# Tuning a nanobody against a Bacteroidota toxin

The target is a small toxin from the bacterial phylum Bacteroidota. The binding site is mostly helical: Trp20, Tyr36 and Val40 offer nonpolar surface, which continues onto the strand residues Phe6 and Ile8, with acidic side chains nearby.

The toxin's sequence is: MPKYDFLISIKAKEDLQRIWEYTFENWSENQADDYYLSIVNKIEQICDHPFSGIDCDFIRAGYRKAWIKSHVIFYRLASNHTIEIIRILHQKQDVNPDLFL

The starting nanobody is: EVQLVESGGGLVQAGGSLRLSCAASGFDIADNKTTWYRQAPGKEREWVAAIFLWNIILYADSVKGRFTISRDNSKNTVYLQMNSLKPEDTAVYYCNVKTLDLNKPGQKYWGQGTQVTVSS

Here is the predicted structure of the unmutated complex.
Amino acid sequence: MPKYDFLISIKAKEDLQRIWEYTFENWSENQADDYYLSIVNKIEQICDHPFSGIDCDFIRAGYRKAWIKSHVIFYRLASNHTIEIIRILHQKQDVNPDLFL
Amino acid sequence: EVQLVESGGGLVQAGGSLRLSCAASGFDIADNKTTWYRQAPGKEREWVAAIFLWNIILYADSVKGRFTISRDNSKNTVYLQMNSLKPEDTAVYYCNVKTLDLNKPGQKYWGQGTQVTVSS
């Protein structure tokens, strides 16, 4: 049963670094690892069900979003059964098109 | 059997460099978190640097710009390149691998440590 592959953007990698660092500084290394793993698992779930996220065309055509804990994963479906993870932003962050460059 | 073996420690003058290695057998380090910790005599163990799956890399503030963590999946080995060494870097350095798998509890594997001594 084929599932989608994924690519993670440079900006989304930086988002993950900041999330881990913030959680480490405010809680613990174990909690930071657990939060990181939850994001990894959610990305794998998106690869299994790429249309499960909510359409975000009003931000940019073809974008979708999905929630994990206090964060939102923004992604798009690229060609060849591939998901591109664009950004991973805190749910309270104001969203504008410049965040998706 | 699962093993982690650290190597590359030694005595070095301040300003010098060392490269530590953490070679793993019995599991694949590419899918896991590898962390370097250090512990100086009479002090608590200190987190130094980590490399995650997808090559997400993080450093403690005290070593940023001086230390570089990297991974060679073909040798199942993680490296810590330590440049511009200072006497306060003197410690036993430990490699730790933590499995990140939602289907089972994370397992932690530790090496025996390698001594780094930086003379002034």

Numbering runs sequentially along each chain, not by an antibody scheme. All structures and binding effects here are computed predictions, not laboratory measurements.

Initially, the nanobody's CDR2 loop covers the nonpolar surface, while its Lys33 and Lys98 form salt bridges with the toxin's Asp33. Every mutation is in the nanobody, and each mutant is compared with the template, the best design so far.

## Isoleucine 56 to methionine, leucine 58 to histidine

In CDR2, Ile56 rests against the toxin's Lys13, Gln17 and Tyr36, and Leu58 against its Gln17, Trp20 and Glu21. Changing them to methionine and histidine is predicted to weaken binding. Met56 trades Lys13 for Leu16, and His58 adds a hydrogen bond to Glu21, which apparently does not compensate for replacing two branched, nonpolar side chains.

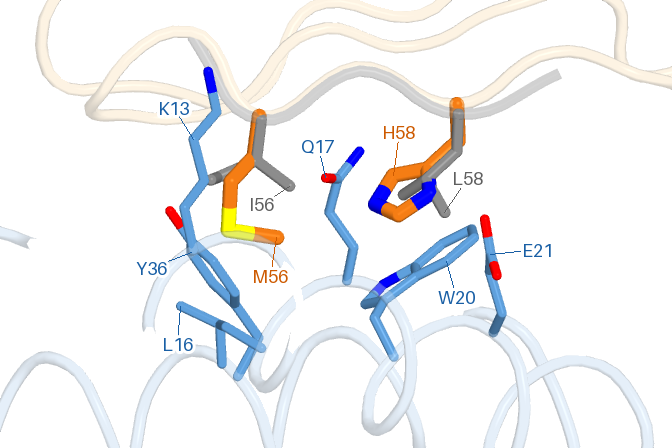
Isoleucine 56 to methionine and leucine 58 to histidine near the toxin's Gln17, Trp20 and Tyr36, with old side chains gray, new ones orange and toxin residues blue. Dashes in these pictures mark polar contacts in a single prediction; some don't hold up in repeat predictions, and the text doesn't count them.

## Isoleucine 56 to valine

The same isoleucine now loses just one carbon. The predicted effect on binding is an improvement, and this mutant becomes the template. Val56 keeps the toxin's Lys13 and Tyr36 and swaps Gln17 for Leu16, while binder Trp54 gains a backbone hydrogen bond to Lys13. The shorter side chain may let the loop settle closer.

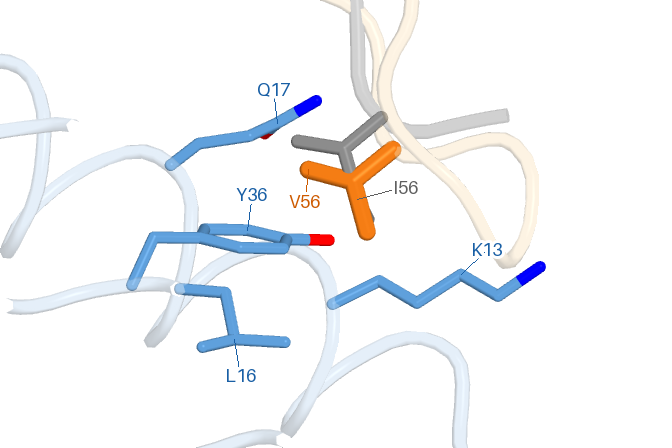
Isoleucine 56 to valine beside the toxin's Lys13, Leu16 and Tyr36.

## Threonine 35 to aspartate, tryptophan 54 to glutamate, leucine 102 to phenylalanine

Thr35 in CDR1 grazes the toxin's Glu29, Trp54 covers its Phe6, Ile8, Val40 and Ile43, and Leu102 in CDR3 meets its Leu37 and Asn41. Against the template, predicted binding is far weaker, and no reliable pose emerges. Placing acids beside Glu29 and on a nonpolar patch is plausibly costly, though the three mutations cannot be separated.

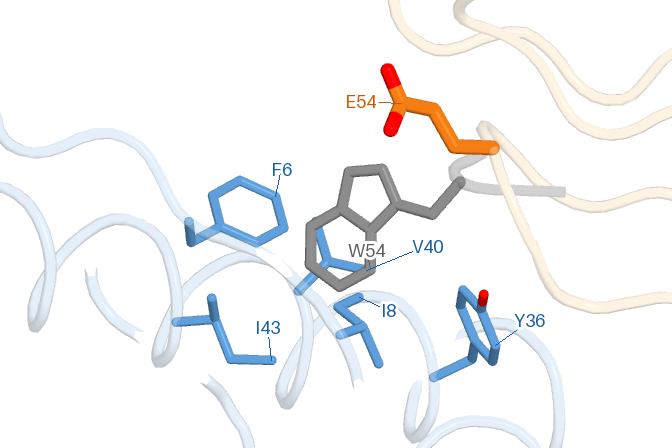
Tryptophan 54 to glutamate, overlaid on the template's pose near the toxin's Phe6, Ile8 and Val40.

## Phenylalanine 52 to tyrosine, tryptophan 54 to tyrosine

Phe52 in CDR2 contacts the toxin's Trp20 and Tyr36, close to Trp54 on its nonpolar patch. The double tyrosine mutant is predicted to engage the target much less strongly than the template. Tyr52 hydrogen-bonds to the toxin's Trp20 and Asp33, and Tyr54 to its Glu44 while losing Ile43. These bonds may not repay the cost of stripping water from the hydroxyls.

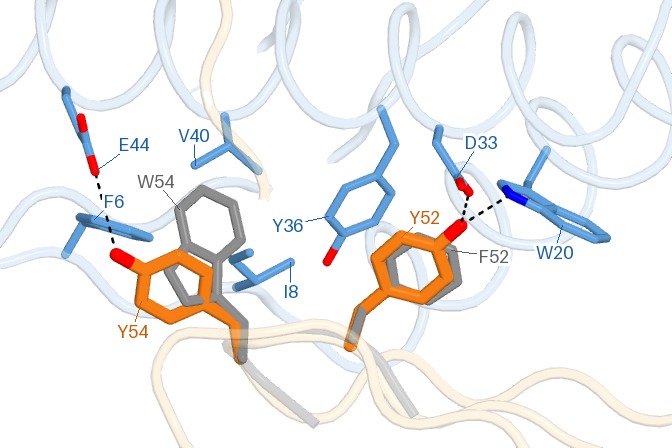
Phenylalanine 52 and tryptophan 54 to tyrosine, with the toxin's Trp20, Asp33 and Glu44.

## Leucine 58 to valine, aspartate 101 to arginine

Leu58 lies along the toxin's Gln17, Trp20 and Glu21, while Asp101 in CDR3 only brushes its Leu37. The computed effect on binding is positive, and both mutations enter the template. Val58 keeps the same partners, and Arg101 forms a salt bridge with the toxin's Glu44. Reversing the charge near an acid is an appealing explanation, but neither mutation is tested alone.

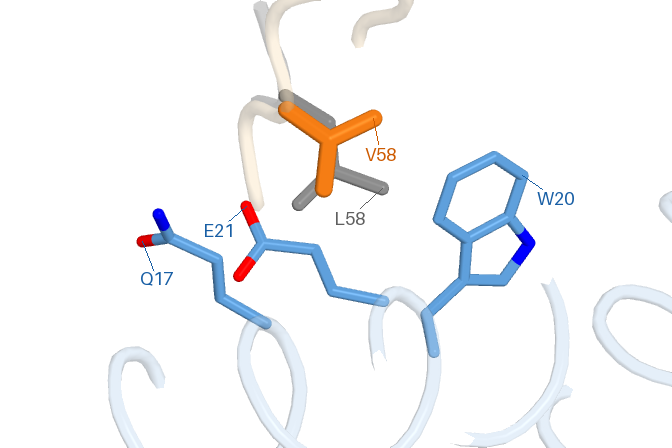
Leucine 58 to valine against the toxin's Gln17, Trp20 and Glu21.

## Aspartate 31 to asparagine, tryptophan 54 to leucine

Asp31 in CDR1 has no lasting partner, whereas Trp54 touches the toxin's Phe6, Ile8, Leu16, Val40 and Ile43. The pair leaves predicted binding essentially unchanged, so the template stays. Asn31 is equally unengaged, and Leu54 keeps only Phe6 and Val40. The large ring seems dispensable if a nonpolar group replaces it.

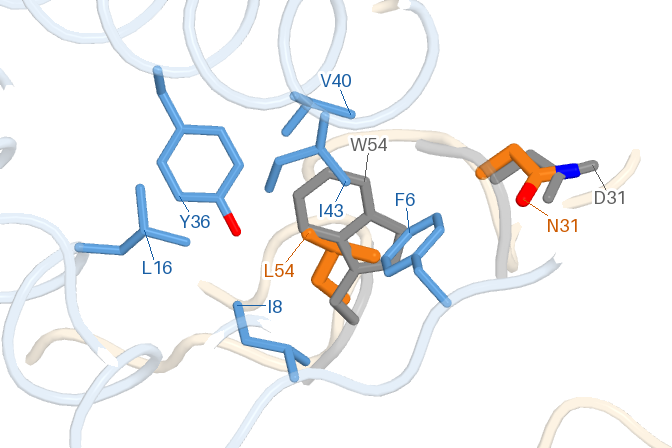
Aspartate 31 to asparagine and tryptophan 54 to leucine, with the toxin's Phe6, Ile8 and Val40.

## Phenylalanine 52 to glycine, valine 58 to methionine

Phe52 and Val58 both lean on the toxin's Trp20, with Phe52 also meeting its Tyr36. The predicted effect is a large reduction in binding. Gly52 hardly reaches Tyr36, and Met58 keeps Trp20 but loses the toxin's Gln17 and Glu21. Removing the side chain at 52 probably leaves a gap, though methionine may share the blame.

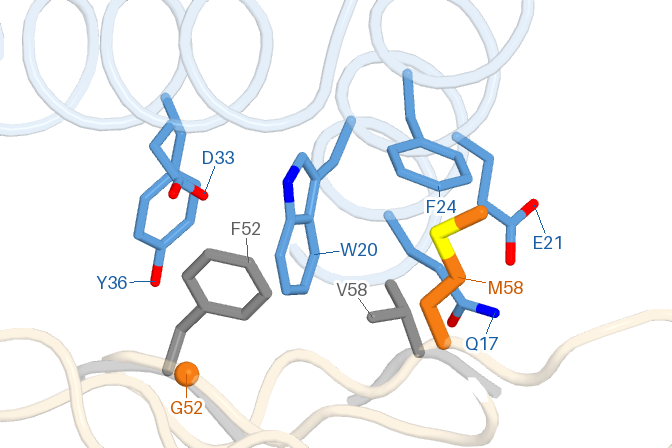
Phenylalanine 52 to glycine and valine 58 to methionine around the toxin's Trp20 and Tyr36.

## Tryptophan 54 to valine

Trp54, spread over the toxin's patch from Phe6 to Ile43, is now the only residue changed. Mutant and template are about equivalent in predicted binding, and the tryptophan stays. Val54 touches the toxin's Phe6, Ile8, Tyr36 and Val40, suggesting again that nonpolar character matters more here than size.

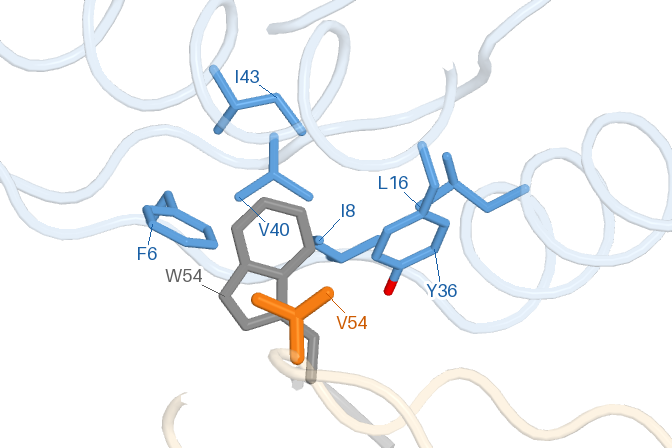
Tryptophan 54 to valine among the toxin's Phe6, Ile8, Tyr36 and Val40.

## Isoleucine 57 to leucine, valine 58 to glutamine

Ile57 in CDR2 skims the toxin's Gln17, and Val58 contacts its Gln17, Trp20 and Glu21. This mutant is expected to engage the target less strongly than the template. Both new residues hydrogen-bond with Gln17, but Gln58 loses Glu21, which now lies near the binder's oppositely charged Lys64 and its like-charged Asp61. A polar side chain may be a poorer neighbor for Trp20.

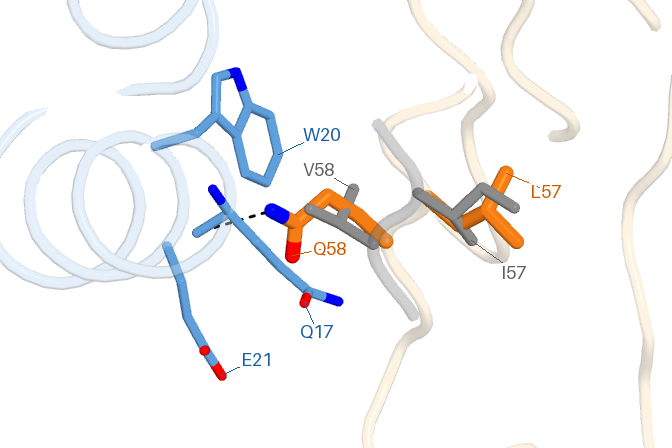
Isoleucine 57 to leucine and valine 58 to glutamine beside the toxin's Gln17, Trp20 and Glu21.

## Phenylalanine 52 to leucine, tryptophan 54 to leucine, lysine 108 to glutamine

Phe52 meets the toxin's Trp20 and Tyr36, Trp54 covers its nonpolar patch, and Lys108 in CDR3 grazes its Asn30. The predicted effect is positive, and all three mutations join the template. Leu52 keeps both aromatic partners, Leu54 contacts the toxin's Phe6, Ile8 and Val40, and Gln108 has no stable contact. Binder Ile57 regains a backbone hydrogen bond to Gln17. The smaller leucines may seat the loop better, though no single mutation can be credited.

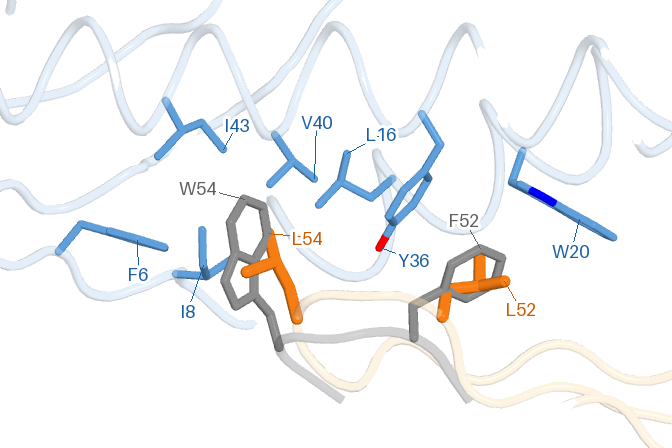
Phenylalanine 52 and tryptophan 54 to leucine, with the toxin's Phe6, Trp20, Tyr36 and Val40.

## Valine 58 to lysine, lysine 98 to asparagine

Val58 touches the toxin's Trp20 and Glu21, while Lys98 in CDR3 bonds to its Asn30 and Asp33. These mutations are predicted to weaken binding sharply. Lys58 finds a salt bridge with the toxin's Glu25, but Asn98 holds nothing, probably because it is too short and uncharged. In the framework, Tyr37 loses the toxin's Glu29 and Trp47 loses its Trp20.

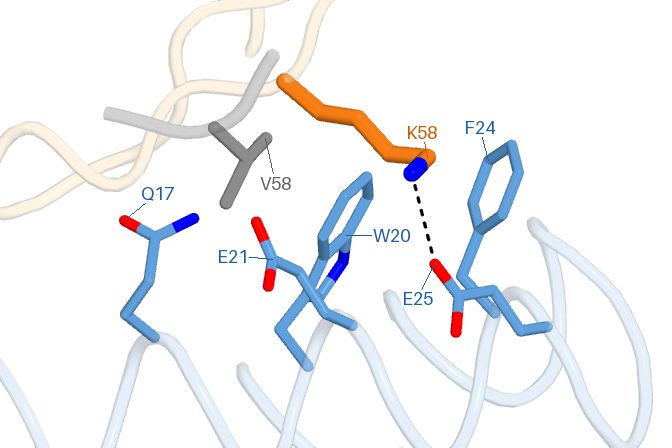
Valine 58 to lysine near the toxin's Trp20, Phe24 and Glu25.

## Leucine 52 to methionine, leucine 53 to lysine, leucine 54 to asparagine

These consecutive CDR2 leucines cover the toxin's Trp20, Tyr36, Val40, Phe6 and Ile8, with Leu53 making a backbone hydrogen bond to Tyr36. The computed effect on binding is a reduction. Met52 keeps its partners, but Lys53 loses that bond, and Asn54 gives up Phe6 and Val40 while hydrogen-bonding to Tyr36. The polar replacements likely leave the patch poorly covered.

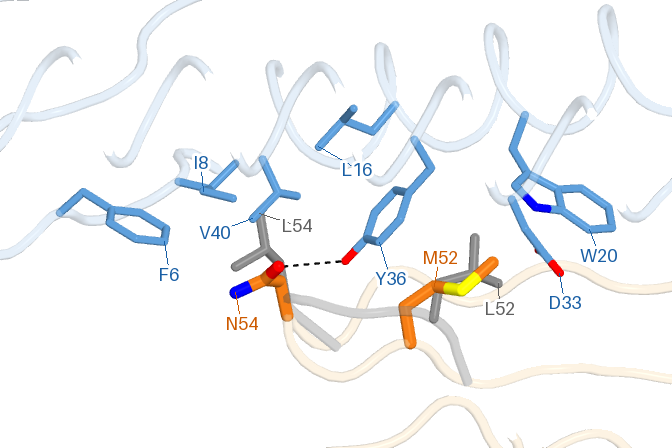
Leucine 52 to methionine and leucine 54 to asparagine, with the toxin's Ile8, Trp20 and Tyr36.

## Lysine 33 to serine, leucine 52 to threonine, leucine 102 to phenylalanine

Lys33 in CDR1 forms salt bridges with the toxin's Glu29 and Asp33, Leu52 meets its Trp20 and Tyr36, and Leu102 its Leu37 and Asn41. Compared with the template, predicted binding is far weaker, with no dependable pose. Losing the salt bridges is one plausible cause, although Phe102 also appeared in the earlier mutant that lacked a pose.

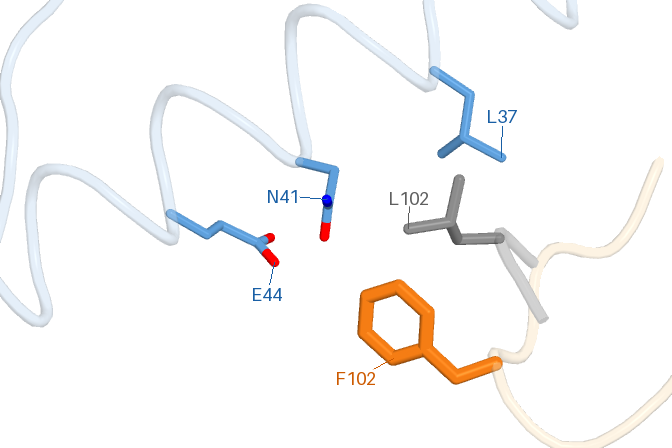
Leucine 102 to phenylalanine, overlaid on the template's pose near the toxin's Leu37, Asn41 and Glu44.

## Leucine 52 to phenylalanine, valine 56 to alanine

Leu52 contacts the toxin's Trp20 and Tyr36, and Val56 its Lys13, Leu16, Gln17 and Tyr36. The mutant is modelled as engaging the target less strongly than the template. The restored Phe52 keeps the same partners, while Ala56 loses Lys13 and Leu16. Alanine may be too small, but the returning ring could contribute.

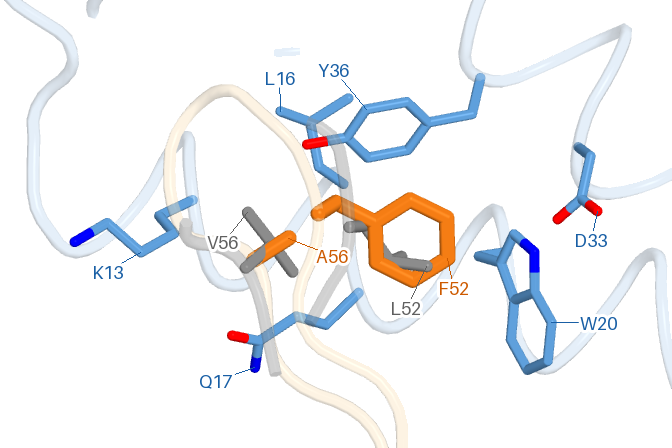
Leucine 52 to phenylalanine and valine 56 to alanine, with the toxin's Lys13, Leu16, Trp20 and Tyr36.

## Leucine 52 to glutamine, leucine 53 to histidine, leucine 100 to tyrosine

Leu52 and Leu53 together engage the toxin's Trp20, Tyr36 and Val40, while Leu100 in CDR3 rests on its Asp33 and Leu37. The predicted effect is strongly negative. Gln52 loses Trp20, His53 hydrogen-bonds to Tyr36 but leaves Val40, and Tyr100 exchanges Asp33 for Val40. Added polarity at the center of the interface probably disrupts the fit.

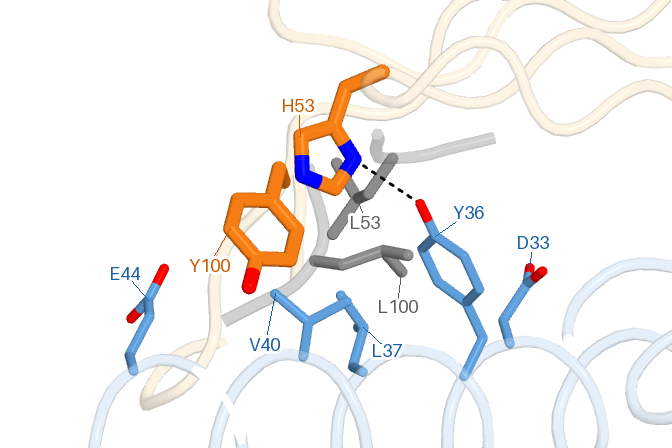
Leucine 53 to histidine and leucine 100 to tyrosine near the toxin's Tyr36, Leu37 and Val40.

## Valine 56 to leucine

Val56 nestles among the toxin's Lys13, Leu16, Gln17 and Tyr36. Lengthening it to leucine is predicted to weaken binding. Leu56 leaves Lys13 and Leu16 for the toxin's Trp20, which binder Leu52 no longer touches, and the backbone bond from binder Ile57 to Gln17 disappears. The extra bulk seems to displace its neighbors.

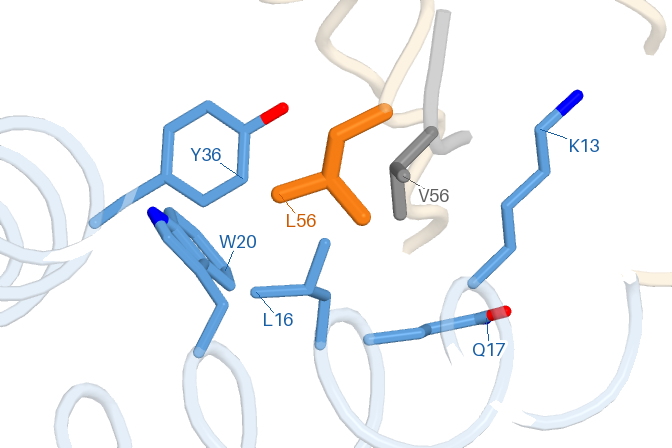
Valine 56 to leucine among the toxin's Lys13, Leu16, Gln17, Trp20 and Tyr36.

## Isoleucine 57 to alanine, valine 58 to lysine

Ile57 binds the toxin's Gln17 through its backbone, and Val58 touches its Trp20 and Glu21. Judged against the template, the predicted effect is a large reduction. Ala57 preserves the backbone bond and Lys58 forms a salt bridge with Glu21, yet framework Tyr37 and Trp47 again lose the toxin's Glu29 and Trp20. Both Lys58 mutants share these losses, hinting that lysine shifts the framework away.

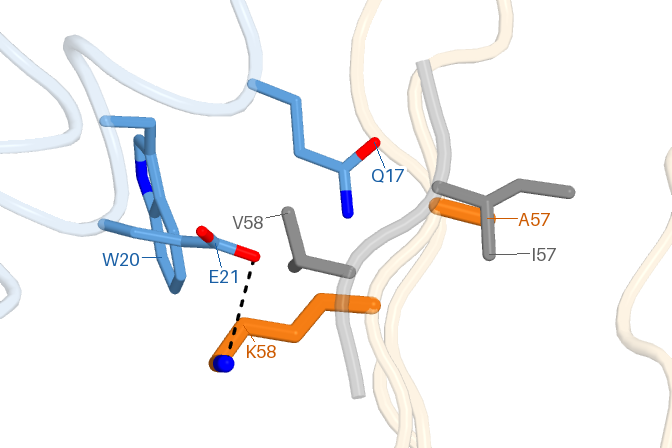
Isoleucine 57 to alanine and valine 58 to lysine beside the toxin's Gln17, Trp20 and Glu21.

## The final design

The best design carries six mutations: phenylalanine 52 and tryptophan 54 to leucine, isoleucine 56 and leucine 58 to valine, aspartate 101 to arginine, and lysine 108 to glutamine. It is predicted to bind far more strongly than the starting nanobody, with a confidently modelled interface.

Its sequence is: EVQLVESGGGLVQAGGSLRLSCAASGFDIADNKTTWYRQAPGKEREWVAAILLLNVIVYADSVKGRFTISRDNSKNTVYLQMNSLKPEDTAVYYCNVKTLRLNKPGQQYWGQGTQVTVSS

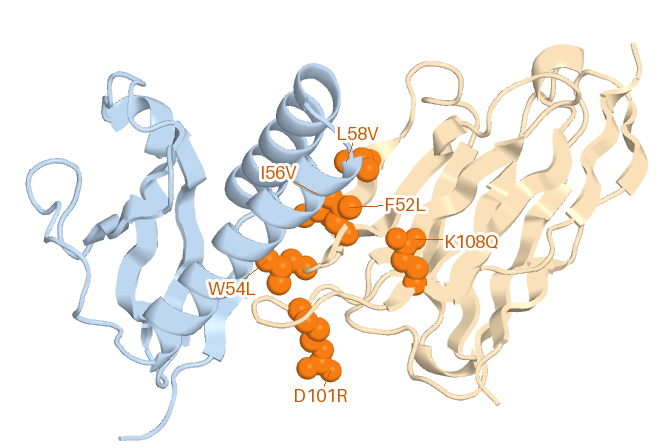
The final complex, with the toxin pale blue, the nanobody pale orange and the mutated side chains as orange spheres.

## What this toxin wants from a binder

The predictions favor compact, nonpolar side chains along CDR2: leucine at 52 against the toxin's Trp20 and Tyr36, leucines at 53 and 54 over its Val40, Phe6 and Ile8, and valines at 56 and 58 along its helix from Lys13 to Glu21. Position 54 tolerates a range of nonpolar sizes, whereas valine beats both isoleucine and leucine at 56.

Around this core, they favor keeping binder Lys33 and Lys98 against the toxin's Asp33, Leu100 and Leu102 on its Leu37, and framework Tyr37 and Trp47 on its Glu29 and Trp20. The case for Arg101 is less clear, since its salt bridge is not among the final model's contacts.

They argue against stripping the side chain from 52 and against polar or charged residues at 52, 53, 54 and 58. That evidence comes from combined mutations, but it is consistent: every such mutant has weaker predicted binding, even when it gains a hydrogen bond or salt bridge.